A proline flanked by two cysteines marked the site in this design problem, a surface of loops and helices on the catalytic chain of ferredoxin-thioredoxin reductase from Synechocystis sp. The binder was a nanobody, and each trial tested a set of substitutions against the parent, the best design up to that point. All structures were predicted, and every effect was judged from a computed interface rather than measured.

Target sequence: MTSSDTQNNKTLAAMKNFAEQYAKRTDTYFCSDLSVTAVVIEGLARHKEELGSPLCPCRHYEDKEAEVKNTFWNCPCVPMRERKECHCMLFLTPDNDFAGDAQDIPMETLEEVKASMA

Starting nanobody: QVQLQESGGGLVQPGGSLRLSCAASGFTFSYSIMSWVRQAPGEGREWVSSILMNGRLTYYADSVKGRFTIARDNVKNTLYLLMDSLKSDDTAVYYCARNLYGLDGPDSWGQGTQVTVSS

In silico complex, binder last:
């Protein structure tokens, strides 16, 4: 275990726990392919580390720091809180074609997907 | 390995239309956010449009809104850009791109297809 992996894993674990808790509370599900879920959670973790907030990774921003301050797209974003509309396919209602049946994702899966992308 | 091949560029007069295509292979296309980016001579790459995995949500740069339409066919693993009302400022090499980590920047792109808009 390396210290850099431990530091990165703390933020990633926090985003994983947030996503699992929020899915359960909102009765939404992760994608039927958890590698998609892992990619999105990795994006949230990157934004949390780089910007201090989990700004949605699935949008283009002209000024990410201004968007963080505005809060609208900080996960869970306003569209998700108001309409269960997740632009990342992270939180899917059961009628969504891409919805799976999972609300949990193993940390090992996140680490494996991250490693395969490096 | 990821392969992205763009086609459909060409020379067109202002006000004209073109349809770009991008054939994708070597990855699970339906699970990827896909984008078009362009690069004019002497400029950096400029984001044009993105489309989420299921094709239901689309995003456009302000410079192309109302004129360009992004689409995807997850059965044929193909990304499209329908460009209408073309202007000289749209002249660029257009790249099909895969965004692995969200829209911050693509991780893979093709060789590009040239679009030239001139009278």
């Amino acid at each position: 275990m390396t210290s850099s992996d431990t530091q990165n894993n703390k933020t990633l674990a926090a985003m994983k726990n947030f996503a699992e808790q929020y899915a359960k509370r909102t009765d939404t599900y992760f994608c039927s392919d958890l590698s998609v879920t892992a990619v999105v959670i990795e994006g949230l973790a990157r934004h949390k580390e780089e910007l201090g907030s989990p700004l949605c990774p699935c949008r283009h921003y002209e000024d990410k720091e201004a968007e963080v301050k505005n809060t609208f797209w900080n996960c869970p974003c306003v569209p998700m809180r108001e309409r269960k509309e997740c632009h990342c396919m992270l939180f899917l209602t059961p009628d969504n074609d891409f919805a799976g049946d999972a609300q949990d994702i193993p940390m090992e899966t996140l680490e494996e997907v991250k490693a395969s992308m490096a | 390995q990821v392969q992205l091949q763009e086609s459909g560029g060409g020379l067109v007069q202002p006000g004209g239309s073109l349809r770009l295509s991008c054939a994708a292979s070597g990855f699970t296309f339906s699970y990827s956010i896909m984008s078009w980016v362009r690069q004019a001579p002497g400029e950096g790459r400029e984001w044009v449009s993105s489309i989420l995995m299921n094709g239901r949500l689309t995003y456009y740069a302000d410079s192309v809104k109302g004129r360009f339409t992004i689409a995807r066919d997850n059965v044929k693993n193909t990304l499209y850009l329908l460009m209408d009302s073309l202007k000289s400022d749209d002249t660029a090499v257009y790249y099909c791109a895969r965004n692995l980590y969200g829209l911050d920047g693509p991780d893979s792109w093709g060789q590009g297809t040239q679009v030239t808009v001139s009278s």

Residues were numbered sequentially along each chain, not by an antibody convention, and all substitutions were in the binder.

Trial 1 made L100->I + D107->F in CDR3, reshaping one aliphatic side chain and replacing an acid with an aromatic ring. The starting design had no reliable placement on the target, so neither old residue had assignable contacts. The pair was expected to leave the complex about as strong as before. The variant's placement was just as uncertain, and the starting design remained the parent.

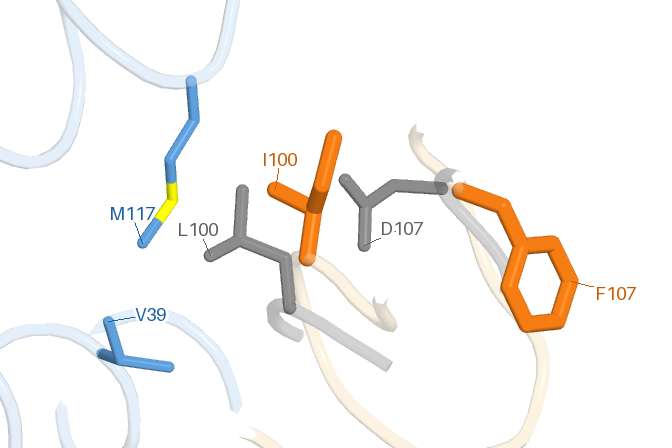
L100->I + D107->F with target V39 and M117; in the close-ups, old side chains are gray, new ones orange and target residues blue. Here and below, any dashes link polar atoms that lie close in one sampled model; the description keeps to bonds found in a majority of the models.

Trial 2 combined M53->R in CDR2 with L100->E + L103->I in CDR3, putting charges at two of three hydrophobic positions whose partners were unknown. In the model, the substitutions appeared to leave the nanobody worse at binding, and they were dropped. The loss of nonpolar surface may have mattered, but there was no dependable pose against which to check that idea.

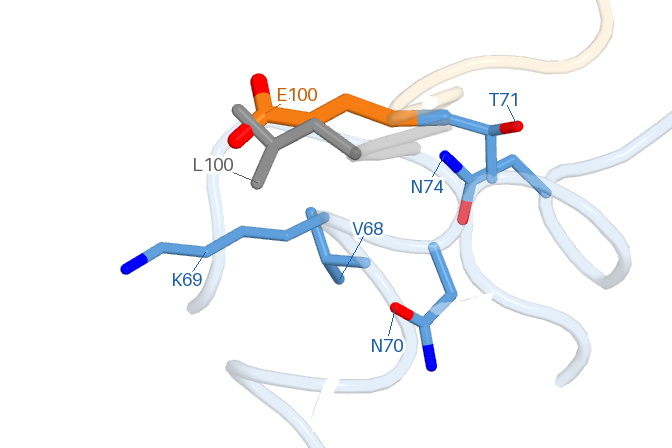
L100->E with target V68, K69, N70, T71 and N74, the old binder overlaid on the new pose.

Trial 3 changed one residue in each CDR with Y31->I + M53->I + D104->Q, again with no established contacts for the old side chains. The binder bearing them was predicted to hold the target about as well as the parent. It still had no well-defined position, and nothing was carried forward.

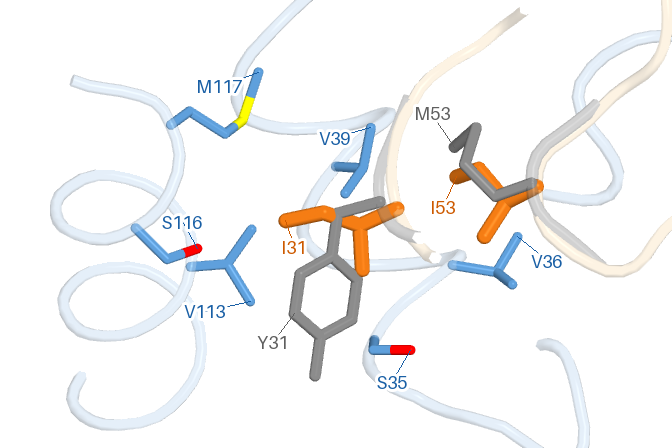
Y31->I + M53->I with target S35, V36, V39, V113, S116 and M117, the old binder overlaid on the new pose.

Trial 4 introduced L103->I + P106->I at two CDR3 positions whose contacts were likewise undefined. The pair seemed to help predicted binding, and the variant became the parent. The nanobody now took a definite pose, in which its I103 formed a backbone-to-backbone hydrogen bond with target P57 and rested against target C58, R59 and H60. Binder I106 had no consistent partner. Isoleucine branches close to the backbone and favors extended conformations, while removing a proline frees the backbone, so either change could have helped CDR3 lie along the target loop.

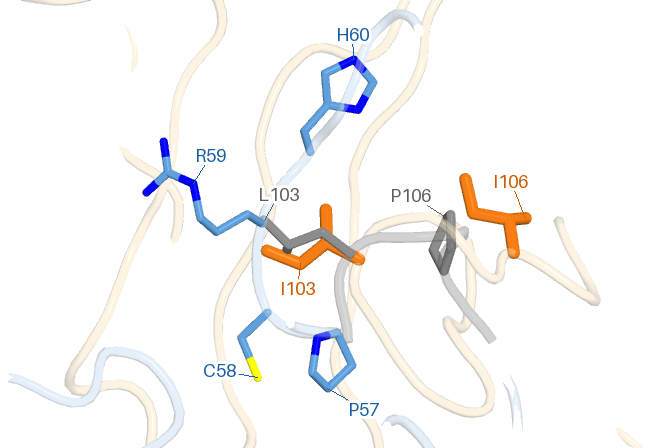
L103->I + P106->I with target P57, C58, R59 and H60.

Trial 5 tested Y31->Q + D104->N. In the parent, Y31 of CDR1 lay against target V113 and S116, while D104 of CDR3 made a hydrogen bond to target H47 and a salt bridge with target K64. The substitutions were expected to weaken the complex and were discarded. The variant could no longer be placed reliably. Glutamine lacks tyrosine's broad ring and asparagine lacks aspartate's charge, and either loss may have contributed.

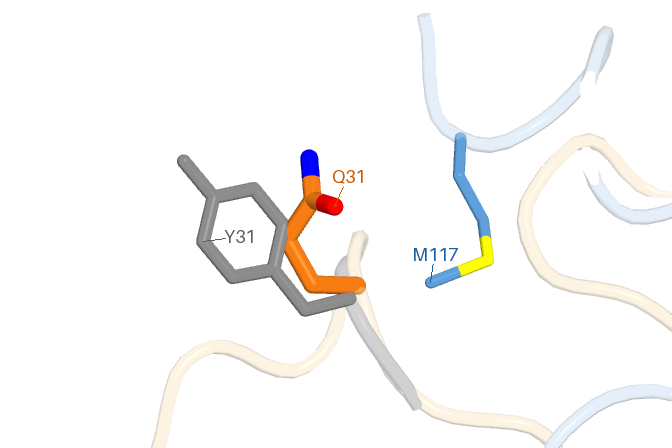
Y31->Q with target M117, the old binder overlaid on the new pose.

Trial 6 made R56->F + D104->Q, replacing a CDR2 arginine that leaned on target F98 and the aspartate that engaged target H47 and K64. Modelled binding came out slightly worse, and the parent stood. The pose again became too uncertain to supply new contacts. Losing the salt bridge was a plausible cost, although its effect could not be separated from that of the new phenylalanine.

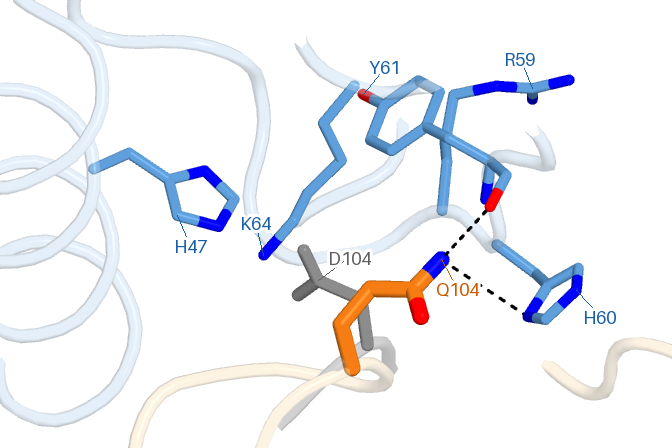
D104->Q with target H47, R59, H60, Y61 and K64.

Trial 7 introduced two aromatic rings through N54->F + D104->Y. Binder N54, in CDR2, had only grazed target M89 and F98, and D104 had the same partners as before. This binder was predicted to stick about as well as the parent, which was retained. In a shifted pose, F54 met target D33 and V36, while Y104 just brushed target E50. Binder Y31, L52 and R56 gained packing, but I103 lost its hydrogen bond to target P57. Gains and losses probably offset each other, which suggested that the salt bridge was not essential in every arrangement.

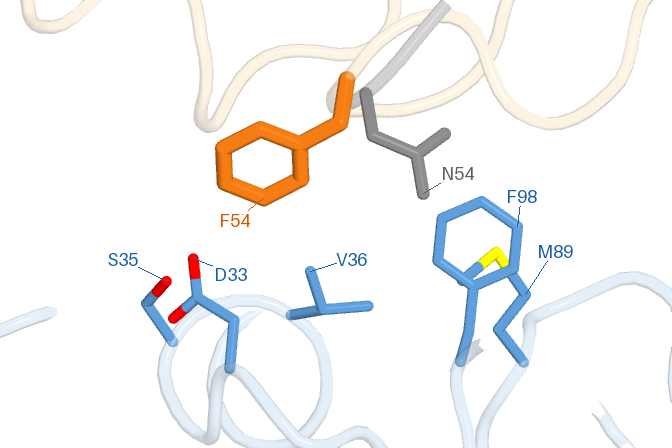
N54->F with target D33, S35, V36, M89 and F98.

Trial 8 applied L57->N + L100->I + G105->N. Binder L57 in CDR2 had rested on target H87; in CDR3, L100 had rested on target M117 and G105 had lacked a regular partner. The set seemed to improve computed binding, and all three substitutions passed into a new parent. N57 and I100 kept their predecessors' partners, and N105 lightly touched target R46. Binder L52 gained contact with target C58 and binder Y59 with target H60, although binder D62 came near the like-charged target E62. Since little changed at the substituted positions, the benefit may have come from better seating of CDR2.

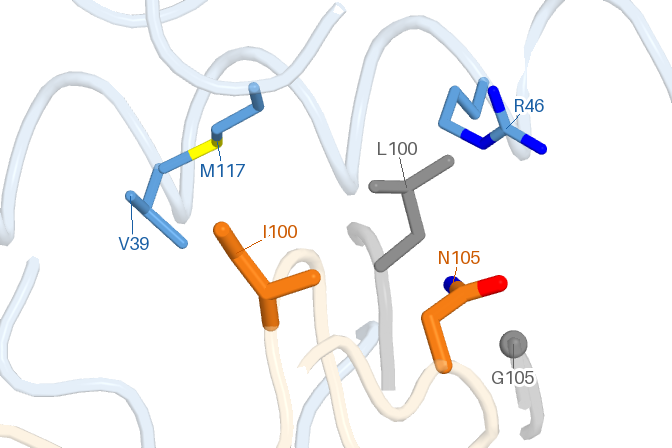
L100->I + G105->N with target V39, R46 and M117.

Trial 9 examined N57->Y + Y101->D + G102->L. Binder N57 had contacted target H87. In CDR3, Y101 had spread across target V39, E42, R46 and M117, and G102 had skimmed target P57. The combination was expected to weaken the complex greatly and was rejected. No trustworthy pose remained. A likely cause was the exchange of a well-packed ring for a short acid near target E42, although the bulkier residues at binder positions 57 and 102 could also have interfered.

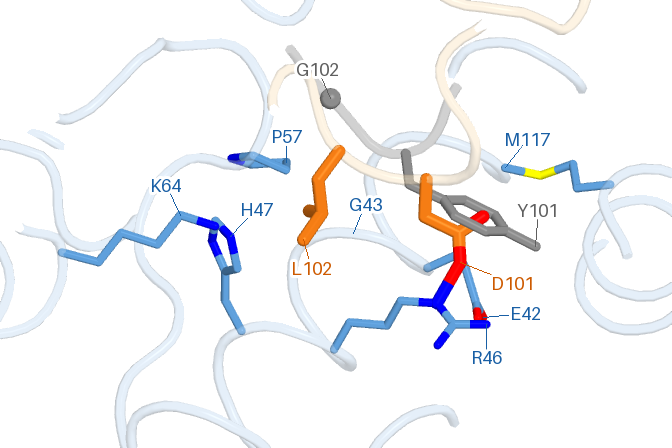
Y101->D + G102->L with target E42, G43, R46, H47, P57, K64 and M117.

Trial 10 altered CDR3 with I100->R + N105->F + I106->P. I100 had lain against target M117, N105 had grazed target R46, and I106 had made no lasting contact. In the model, the nanobody appeared no better or worse at binding, so the parent was kept. R100 preserved the M117 contact and hydrogen-bonded to the backbone of target K114, F105 settled against target R46 and H47, and P106 stayed unengaged. The pose shifted, with binder Y31 trading target C31, D33 and V36 for S35 and V113. Arginine's aliphatic stem apparently could stand in for isoleucine, but the added contacts brought no clear net gain.

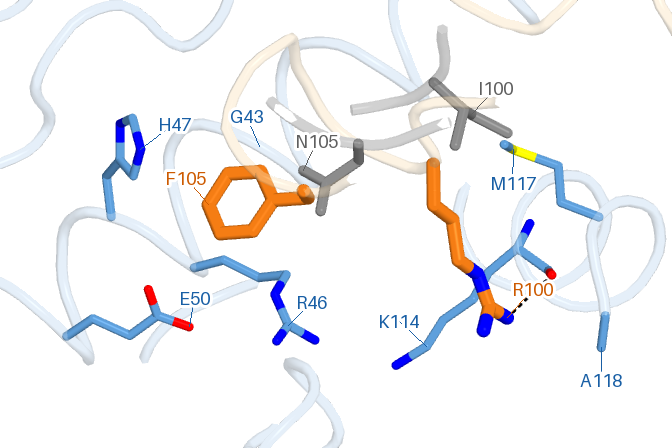
I100->R + N105->F with target G43, R46, H47, E50, K114, M117 and A118.

Trial 11 made M34->L + N57->F + D107->F. Neither M34 in CDR1 nor D107 in CDR3 had touched the target consistently, whereas N57 had sat against target H87. The resulting binder was predicted to hold on about as well as the parent and was not adopted. F57 covered target C86, H87 and M89, F107 reached target A118, and L34 found no steady partner. The pose moved, and binder Y31 exchanged partners as in the previous trial. The larger rings seemed to fit, but the contacts did not explain why the extra packing gave no advantage.

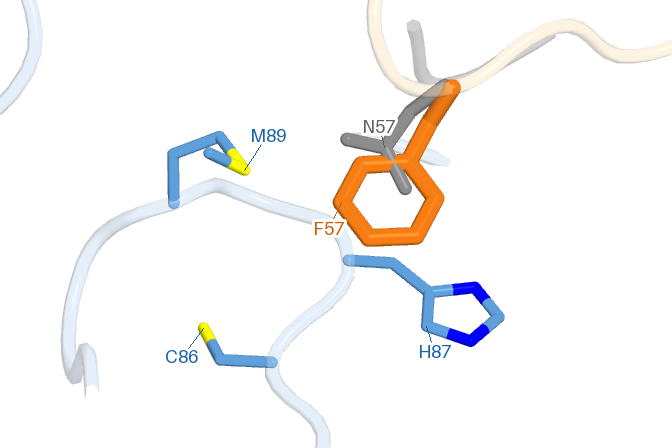
N57->F with target C86, H87 and M89, the old binder overlaid on the new pose.

Trial 12 tested Y59->E + G102->M + N105->D. Binder Y59 in CDR2 had leaned on target R59 and H60, while G102 and N105 had made only glancing contact with target P57 and R46, respectively. The substitutions seemed to help predicted binding greatly, and this variant became the parent. Binder E59 formed a salt bridge with target R59 and a hydrogen bond to the backbone of target H60. M102 nestled among target G43, R46, H47 and P57, while D105 had no stable contact. The pose shifted, bringing binder Y31 onto target S35, V113 and M117. The gain plausibly came from pairing opposite charges and from filling the space between a helix and a loop with a flexible, nonpolar side chain, but neither effect was isolated.

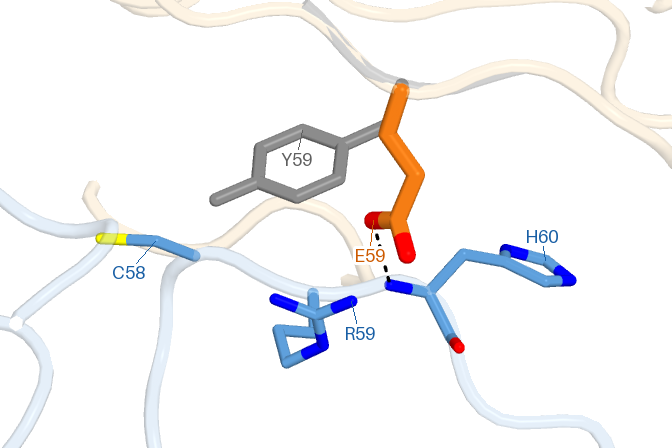
Y59->E with target C58, R59 and H60, the old binder overlaid on the new pose.

Trial 13 introduced E59->Y + I100->L + M102->G. Binder E59 had engaged target R59 and H60, I100 had touched target M117, and M102 had spanned target G43, R46, H47 and P57. These reversions were expected to weaken the complex and were not kept. Y59 hydrogen-bonded to the backbone of target H87, L100 still met target M117, and G102 scarcely reached target P57. Binder Y31 also lost target V113 and M117. Because position 100 kept its partner, the missing salt bridge and methionine packing were the likelier causes.

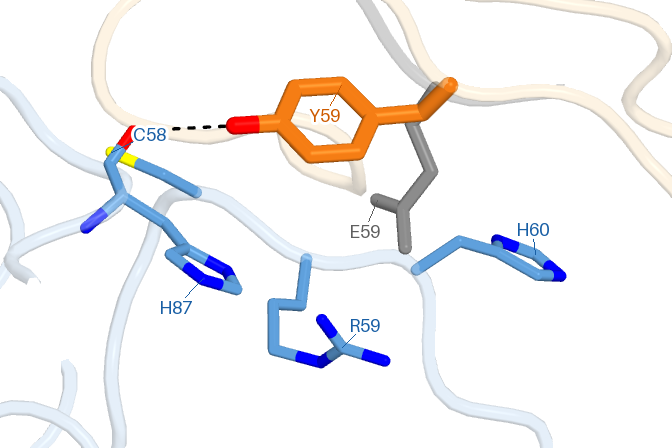
E59->Y with target C58, R59, H60 and H87.

Trial 14 made E59->Y + M102->G + I103->L. The first two residues had the contacts just described, and I103 had lain along the target loop from P57 to H60. In the model, the nanobody appeared far worse at binding, and the parent stood. Y59 hydrogen-bonded to the backbones of target C58 and H87, G102 again only skimmed target P57, and binder D105 gained a salt bridge with target R46. L103 reproduced the contacts of I103, so those did not explain a steeper fall than in trial 13. Isoleucine may have shaped the loop better, although the two variants also differed at position 100.

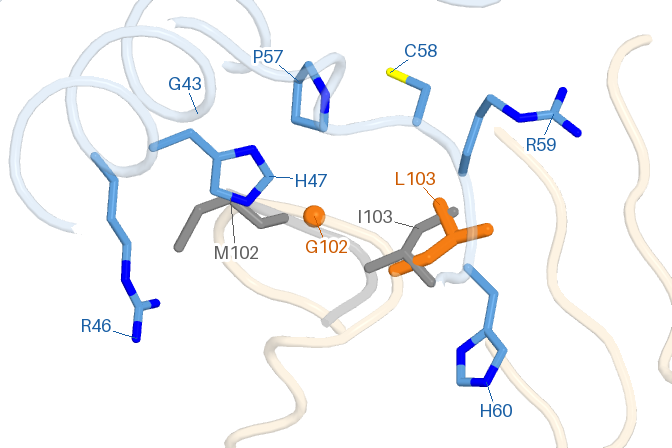
I103->L + M102->G with target G43, R46, H47, P57, C58, R59 and H60.

The best design overall came from trial 12 and carried L57->N + Y59->E + L100->I + G102->M + L103->I + G105->D + P106->I relative to the start. Its predicted binding was far better than that of the starting nanobody, and its interface was modelled with moderate confidence.

Final nanobody: QVQLQESGGGLVQPGGSLRLSCAASGFTFSYSIMSWVRQAPGEGREWVSSILMNGRNTEYADSVKGRFTIARDNVKNTLYLLMDSLKSDDTAVYYCARNIYMIDDIDSWGQGTQVTVSS

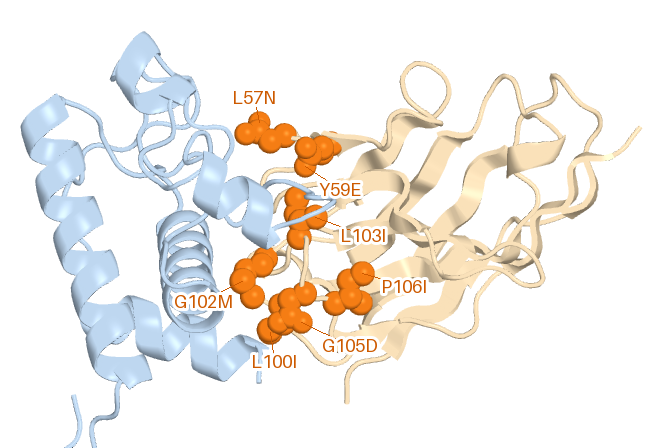
The final complex, with the target in pale blue, the binder in pale orange and the side chains that differ from the start as orange spheres.

Against this target, the predictions favored an interface centered on binder positions 100 to 104. Position 100 suited a side chain with aliphatic surface for target M117, and position 101 an aromatic ring across target V39, E42, R46 and M117. The best design followed these with a flexible methionine at 102 between target H47 and P57, a branched isoleucine at 103 along the loop beginning at target P57, and an acid at 104 facing target K64. Around this core, the predictions favored an acid at binder position 59 opposite target R59 and a tyrosine at 31 against target V113 and S116. Binder position 57 tolerated either asparagine or phenylalanine beside target H87.

The predictions disfavored combinations that put an acid at binder position 100 or 101, replaced D104 with an amide once a pose had formed, or removed E59 and M102 together. Sets that added aromatic rings at 54, 105 or 107 brought no net benefit. Since every trial changed several residues, these preferences were better supported as combinations than as rules for single positions.